# A minibinder against an M15 family peptidase

The target was an M15 family peptidase from an Elusimicrobiota bacterium, possibly a single domain of a larger protein. The binding site spanned helices, strands and loops, mixing hydrophobic side chains with positively charged ones.

Target sequence: MVKVLTYEEKVNLFGDPKPKPADKNGYAILDKKFLENIKMFEFPVIGKYMFHVKVFSQLLKVLEQVKEAGLDKEIDVKITRQAGGTFVPRYQRWSPNYPLSSHAFGIAIDMFSVGSDGVIEKTKWSKEFVKIFKQNGFVWGGDFKSFYDPIHFEVNKIL

Starting design, a 66-residue helical minibinder: MLTEDEILDLFQILIDAYVRGLEGTPEFKKAFKKFKKSVKEAKKELAKVAYKLFEHFIDYFEEAMK

Computed backbone of the complex, before any changes:
């Protein structure tokens, strides 16, 4: 069962970002107090990324377990660094007509798989890879009903 | 020239200072100047998504310091 947190649930759990549209291209200006929740962490395999302080340890555990299982070979680390990522203060679809993205809450990560060549729809993960994320409080965008987003993982509960 | 990781470290220092209300201090202004220069110098070596994030916050910090 795939359950994405509602906007209200994200605000309640992670703080209210109180976004305002920036002057450009779907970026948001986020509340000063909210930003204190967004910190830089060193993650196994993928390196330094910013994430929400309440859930960075869940992503750390994912990547530790992925590495222990030898599944880190599925991640294209260079393309993920170049075109993926975690914290981005933006609206969904890069438009302020849509809700703020989970990436702006610092609770989501986009990664590309080896062999995808940076193409979202070509990203493929083993079932065991996805299971490790799900066991650590994430949902996977490959399970989304309204659109297929296989690069995307986001937190749906604090552990 | 600073690496992307070193620029991320500066970025975190600036965010932490900004949250504490320190954007008007000489120390913040000095760190911001170094950050902005480093982002500009490293532009072609930075991941495109990192560069765009840093540019967004450069604009944001410049406005906050007014």
């Amino acid at each position: 069962m795939v359950k994405v947190l509602t906007y209200e649930e994200k605000v309640n759990l992670f703080g209210d970002p109180k976004p305002k549209p920036a002057d450009k291209n779907g970026y948001a200006i986020l509340d000063k107090k909210f930003l204190e929740n967004i910190k830089m962490f060193e993650f196994p395999v993928i390196g330094k990324y910013m994430f929400h302080v309440k859930v960075f340890s869940q992503l750390l555990k994912v990547l530790e377990q992925v590495k222990e299982a030898g599944l880190d070979k599925e991640i294209d680390v260079k393309i993920t660094r170049q075109a993926g990522g975690t914290f981005v203060p933006r609206y969904q679809r890069w438009s302020p007509n849509y809700p703020l993205s989970s990436h702006a809450f610092g609770i989501a990560i986009d990664m590309f798989s080896v062999g995808s060549d940076g193409v979202i729809e070509k990203t493929k993960w083993s079932k065991e890879f996805v299971k490790i994320f799900k066991q650590n409080g994430f949902v996977w965008g490959g399970d989304f009903k309204s659109f297929y987003d296989p690069i995307h993982f986001e937190v749906n509960k604090i552990l | 020239m600073l690496t992307e990781d070193e620029i991320l470290d500066l970025f975190q220092i600036l965010i932490d200072a900004y949250v504490r209300g320190l954007e008007g201090t000489p120390e913040f202004k000095k760190a911001f100047k170094k950050f902005k220069k480093s982002v500009k110098e490293a532009k072609k070596e930075l991941a495109k998504v990192a560069y765009k994030l840093f540019e967004h916050f450069i604009d944001y910090f410049e406005e906050a310091m007014k």

All structures were computed, and the effect of each replacement was inferred from how a model rated the interface rather than from a measurement.

The binder met the target mainly through two helices. Helix 1 ran past the target's Leu35, Met40 and Met50, while its acidic residues paired with the target's Lys39, Lys48 and Arg81. Helix 3 faced the target stretch from Arg81 to Pro89 and a loop around Tyr27. Each mutant was made from the best design so far and compared with it.

## Helix 3 and its surroundings

The first mutant combined Tyr18 to Ile in helix 1, Gly21 to Gln in the following loop and Val49 to Leu in helix 3. Its predicted affinity was far lower. Tyr18 had rested against the target's Lys32 and Leu35, with a backbone hydrogen bond to Lys32. Gly21 had grazed the same lysine, and Val49 had touched the target's Gln82 and Ala83. The mutant could not be placed reliably on the target, so the loss could not be traced to any one replacement. The starting design was kept.

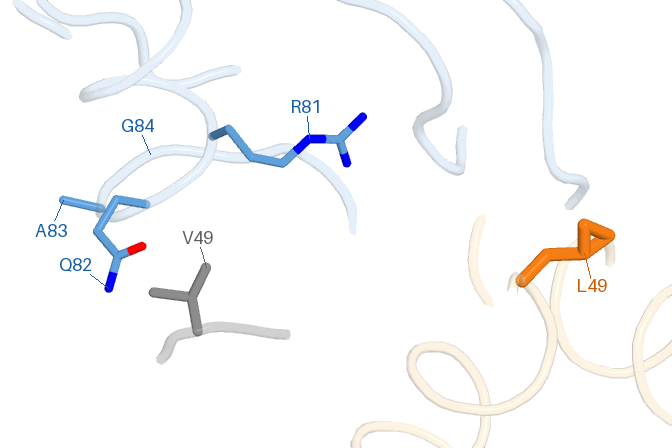
Val49 to Leu near the target's Arg81 to Gly84, with the mutant laid onto the earlier pose, the old side chain in gray, the new one in orange and target residues in blue. The close-ups each come from a single predicted structure, whose polar contacts are dashed; the text follows the consensus of the predictions, so the two can differ.

Phe57 to Met, in helix 3, was predicted to be very harmful. The phenyl ring had lain against the target's Leu35, Phe87 and Pro89, whereas methionine made no lasting contact. The binder's Val49 also lost its packing against the target's Gln82. A slender, flexible chain probably could not cover this hydrophobic patch as a flat ring did, and Phe57 stayed.

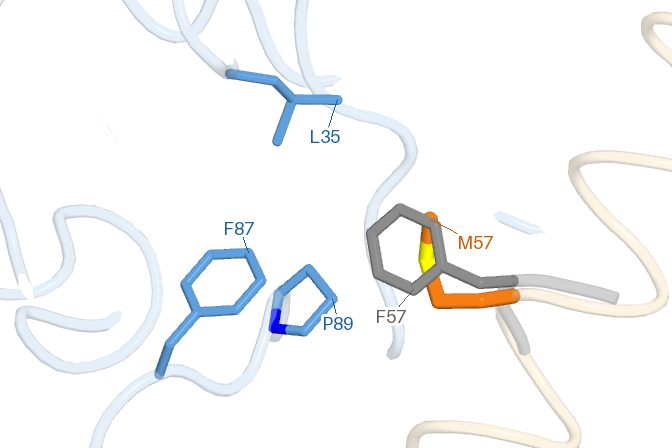
Phe57 to Met beside the target's Leu35, Phe87 and Pro89.

With Ala50 to Asn, also in helix 3, predicted affinity was higher. Alanine had made no consistent contact, and asparagine only brushed the target's Arg81. A polar amide is a reasonable neighbor for arginine, but so faint a contact did not explain the gain. This mutant became the best design so far.

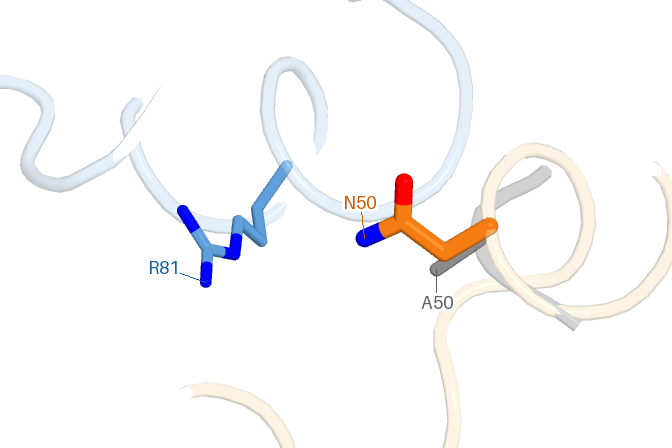
Ala50 to Asn near the target's Arg81.

Three replacements in helix 3 came next: Lys48 to Arg, Val49 to Tyr and His56 to Tyr. Together they were predicted to be helpful. Where lysine had hardly reached the target's Gln82, Arg48 packed against it and made a backbone hydrogen bond. Val49 had leaned on the target's Ala83, but the new tyrosine reached the target's Gly85, Val88 and its own namesake, Tyr49. It also hydrogen-bonded to target Thr86 and to the backbone of Thr86 and Phe87, and formed a backbone-to-backbone bond with Gln82. Tyr56 preserved the histidine's packing on target Tyr27 and its bond to the Ala28 backbone, while adding packing on Ala28 and Pro89.

Tyrosine offers both a broad ring and a hydroxyl, which plausibly suited loops with exposed backbone, although no replacement was tested alone. Helix 1 gave up some contacts, including the salt bridge from Asp5 to the target's Arg81. All three replacements were carried forward.

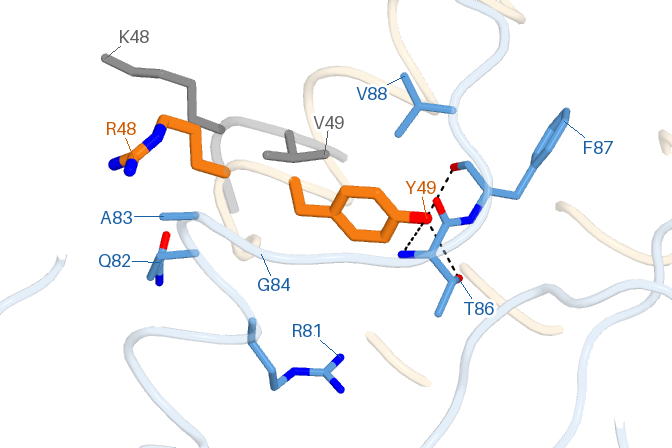
Val49 to Tyr and Lys48 to Arg beside target residues including Gln82, Thr86, Phe87 and Val88.

Glu4 to Asp in helix 1, with Tyr49 to Ala and Leu53 to His in helix 3, gave a much lower predicted affinity. Either acid at position 4 merely skimmed the target's Arg81. Ala49 retained none of the tyrosine's packing or hydrogen bonds, and His53 sat against the target's Pro89 instead of Phe87. Removing the tyrosine seemed the likeliest cause, but putting a polar histidine on a hydrophobic surface may have contributed. The mutant was dropped.

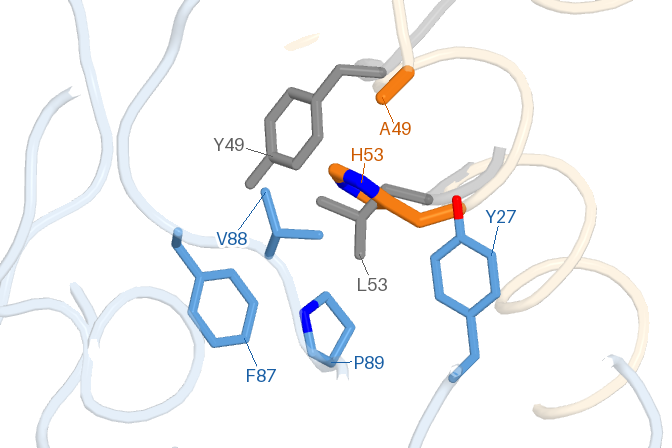
Tyr49 to Ala and Leu53 to His near the target's Tyr27, Phe87, Val88 and Pro89, with the old binder laid onto the new pose.

Another mutant carried Asp5 to Asn in helix 1, Leu46 to Gln in the loop before helix 3 and Arg48 to Ile in that helix. The set was predicted to be strongly harmful. Position 5 lost its charge and most of its contact with the target's Lys48, and position 46 lost a marginal contact with target Gln82. Ile48 only grazed the target's Lys78, Arg81 and Gln82, without the arginine's packing or backbone bond. The binder's neighboring Tyr49 also lost its bond to Gln82 and its packing on Gly85. This suggested that the start of helix 3 had come unseated, and none of the replacements was kept.

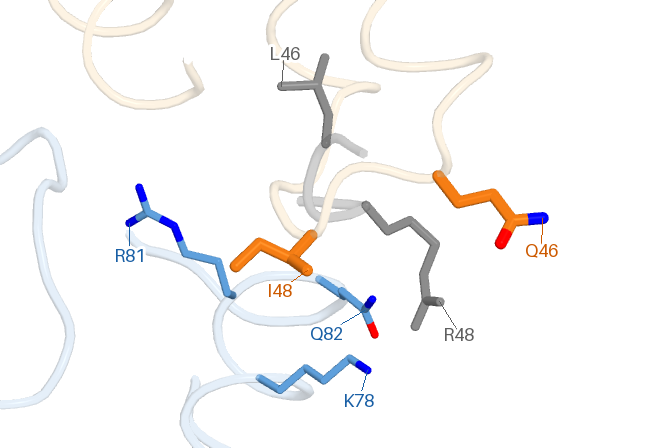
Arg48 to Ile and Leu46 to Gln near the target's Lys78, Arg81 and Gln82, with the old binder laid onto the new pose.

Predicted affinity was far lower for Tyr56 to Arg in helix 3. Arginine formed a salt bridge with the target's Asp23 and still touched Tyr27 and Pro89, but it lost the packing and backbone hydrogen bond at Ala28. The binder's Tyr60 picked up a bond to that backbone instead. The new ion pair apparently did not make up for the fit of a ring against this loop, so Tyr56 remained.

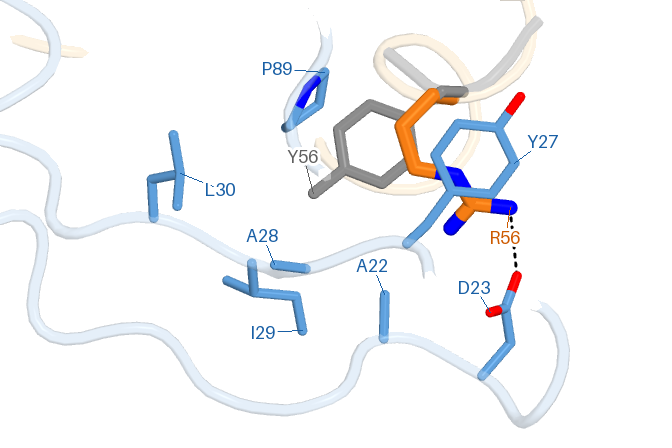
Tyr56 to Arg among target residues including Asp23, Tyr27, Ala28 and Pro89.

## Helix 1 and the target's methionines

Ile15 to Leu, in helix 1, was predicted to be harmful. Isoleucine had no persistent target contact in the best design so far, and leucine lightly touched the target's Ile38 and Met50. These contacts did not account for the decline, and Ile15 was retained.

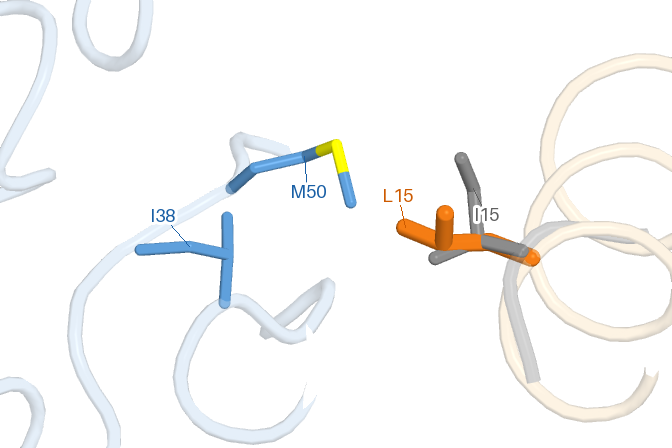
Ile15 to Leu near the target's Ile38 and Met50.

One turn earlier in the helix, Phe11 to Leu gave a higher predicted affinity. Phenylalanine had packed against the target's Met40 and Met50, while leucine made no regular contact. However, the binder's Ile15 now rested on Met50, and its Tyr56 gained a hydrogen bond to the backbone of target Leu30. The smaller side chain may have let the binder settle more comfortably, so that a local loss brought gains elsewhere. This became the best design so far.

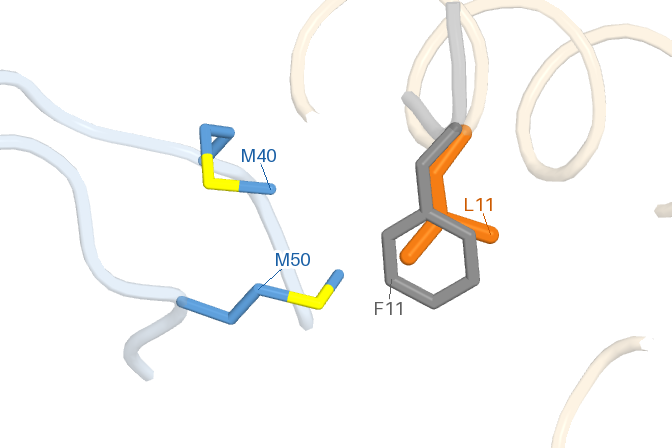
Phe11 to Leu beside the target's Met40 and Met50.

Gln12 to Lys in helix 1 was then combined with Asn50 to Glu and Phe57 to Tyr in helix 3. Predicted affinity was much lower. Gln12 had packed on the target's Lys39 and Met40 and bonded to the Met40 backbone. Asn50 had brushed target Arg81, and Phe57 had covered target Leu35 and Phe87. No dependable binding arrangement emerged for the mutant, which was discarded. Lys12 might have been repelled by Lys39, or the Tyr57 hydroxyl might have fitted poorly in a hydrophobic patch, but neither idea was tested separately.

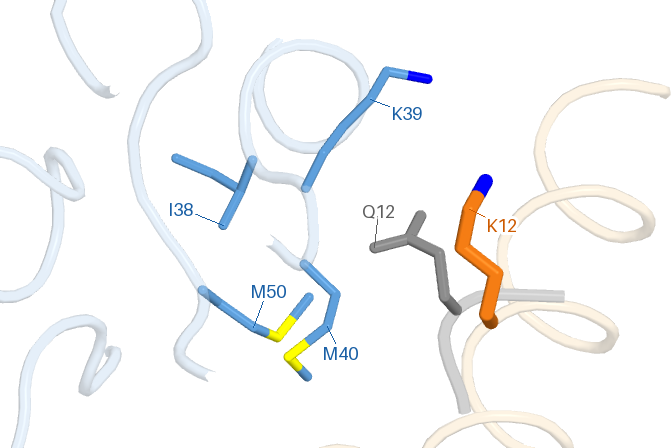
Gln12 to Lys near the target's Ile38, Lys39, Met40 and Met50.

Leu8 to Trp, in helix 1, was predicted to be highly harmful. Leucine had nestled against the target's Met40, whereas tryptophan lay on target Arg81 and the binder shifted position. Asp5 and Asp9 lost their contacts with the target's Lys48, and Gln12 no longer packed on target Lys39. The bulky indole probably did not fit in the leucine's space and displaced the helix. Leu8 was kept.

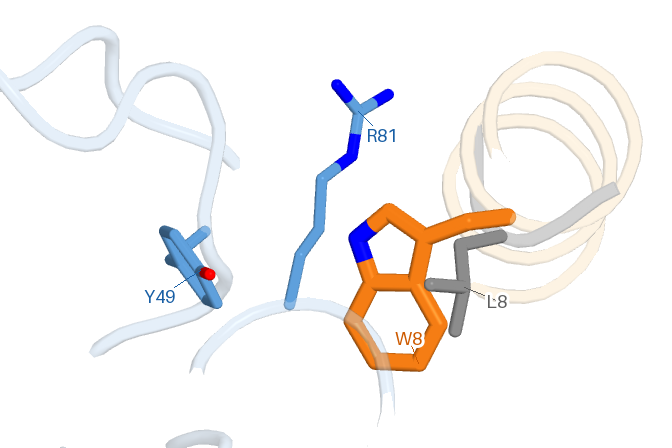
Leu8 to Trp near the target's Tyr49 and Arg81, with the old binder laid onto the new pose.

## Along both binding helices

A mutant with Tyr18 to Glu in helix 1, Gly21 to Met in the adjoining loop and Asn50 to Tyr in helix 3 had a far lower predicted affinity. Tyr18 had packed and hydrogen-bonded at the target's Lys32, while Gly21 and Asn50 had only skirted target Lys32 and Arg81, respectively. The mutant's placement was too uncertain to interpret, and it was set aside. Like the first mutant, it altered both Tyr18 and Gly21, which hinted that this corner was sensitive without showing which residue mattered.

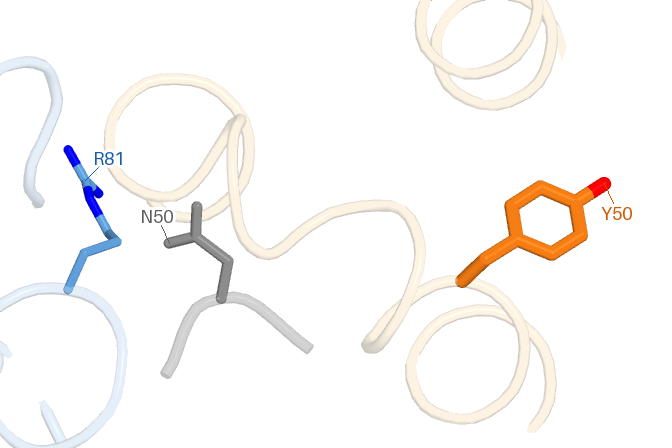
Asn50 to Tyr near the target's Arg81, with the mutant laid onto the earlier pose.

Asp16 to Gln, in helix 1, was predicted to be harmless, though it brought no gain. The salt bridge with the target's Lys39 gave way to a glancing contact, and the binder's Tyr49 gained packing on target Arg81. The ion pair seemed to contribute little, as is common where charges are exposed to water. The best design so far kept Asp16.

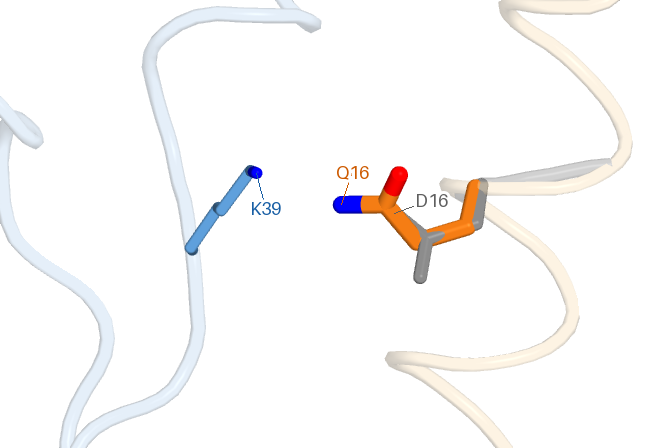
Asp16 to Gln beside the target's Lys39.

Gln12 to Trp, in the same helix, left predicted affinity about the same. Tryptophan preserved the packing on the target's Lys39 and Met40 but not the hydrogen bond to the Met40 backbone. Elsewhere, the binder's Asp16 lost its salt bridge and Phe57 lost contact with target Leu35, while its Tyr49 gained contact with target Arg81. Position 12 apparently had room for a large ring, but the replacement was not adopted.

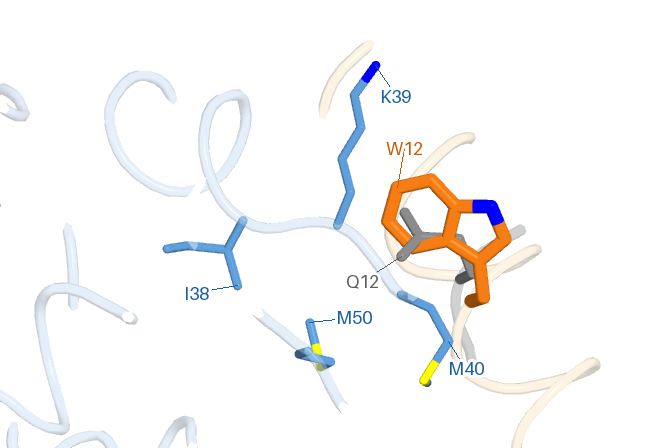
Gln12 to Trp beside the target's Ile38, Lys39, Met40 and Met50.

Tyr49 to Met, Leu53 to Ile and Phe57 to Met, all in helix 3, were together predicted to be very harmful. Met49 kept only the backbone-to-backbone bond with the target's Gln82, which needs no particular side chain. Ile53 scarcely reached the target's Phe87 and Val88, where leucine had packed on Phe87, and Met57 again found no stable contact. Methionine at position 57 had been very harmful alone, so the cost of the other two replacements remained unknown. The mutant was rejected.

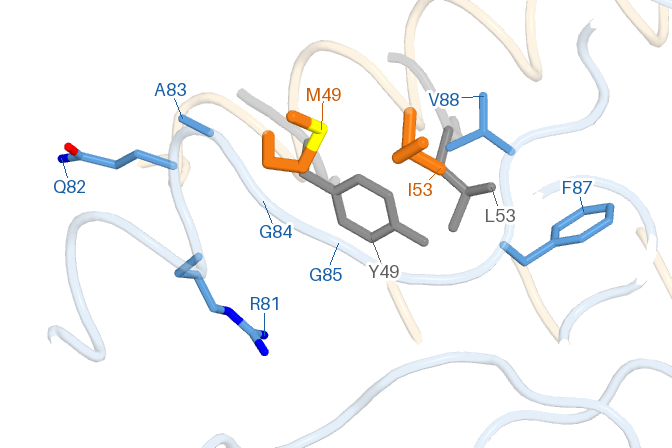
Tyr49 to Met and Leu53 to Ile beside target residues including Gln82, Gly85, Phe87 and Val88.

For Gln12 to Phe, in helix 1, predicted affinity was essentially unchanged. Like tryptophan, phenylalanine packed on the target's Lys39 and Met40, and both the bond to the Met40 backbone and the binder's Asp16 salt bridge disappeared. The binder's Tyr49 gained packing on target Arg81 but lost its bond to the Thr86 backbone. Packing at position 12 seemed sufficient without the hydrogen bond. With no gain predicted, Gln12 stayed.

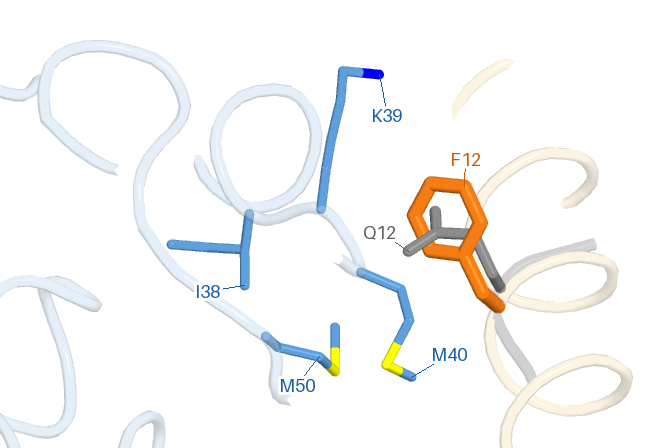
Gln12 to Phe beside the target's Ile38, Lys39, Met40 and Met50.

## The whole interface

The best design overall carried Phe11 to Leu, Lys48 to Arg, Val49 to Tyr, Ala50 to Asn and His56 to Tyr. Its interface was modelled with confidence, and its predicted affinity was far higher than that of the starting design.

Final design: MLTEDEILDLLQILIDAYVRGLEGTPEFKKAFKKFKKSVKEAKKELARYNYKLFEYFIDYFEEAMK

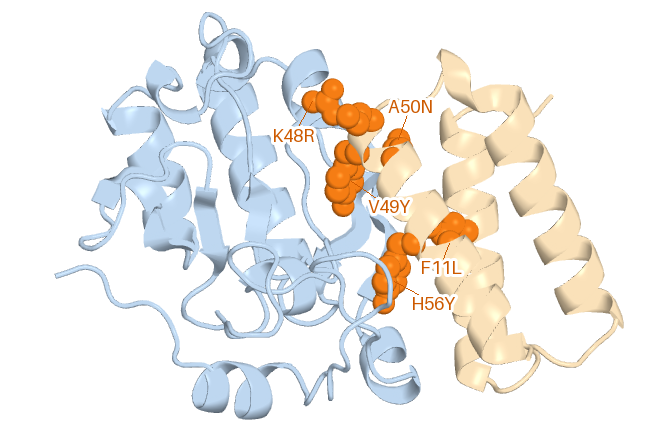
The final complex, with the target in pale blue, the binder in pale orange and the side chains that differ from the start as orange spheres.

The predictions favored a helix 3 that laid aromatic rings against the target's loops and hydrophobic patch. The clearest cases were the binder's Phe57 on target Leu35 and Phe87, and its Tyr56 along target Tyr27 to Leu30 and Pro89. They also favored tyrosine at binder position 49, packing and hydrogen-bonding along target Gly84 to Val88, with Arg48 at target Gln82 and Leu53 on target Phe87, although these three were only varied in combinations. Asparagine was preferred to alanine at position 50 for reasons that remained unclear.

On helix 1, the predictions favored medium-sized aliphatic residues near the target's Met40 and Met50: Leu8, Leu11 and Ile15. Position 12 accepted glutamine or an aromatic ring, and the charge at position 16 was dispensable. They argued against tryptophan at position 8, leucine at 15 and giving up the ring at 56 for arginine or at 57 for methionine. Less certainly, they discouraged removing Tyr49 or altering Tyr18 and Gly21 together.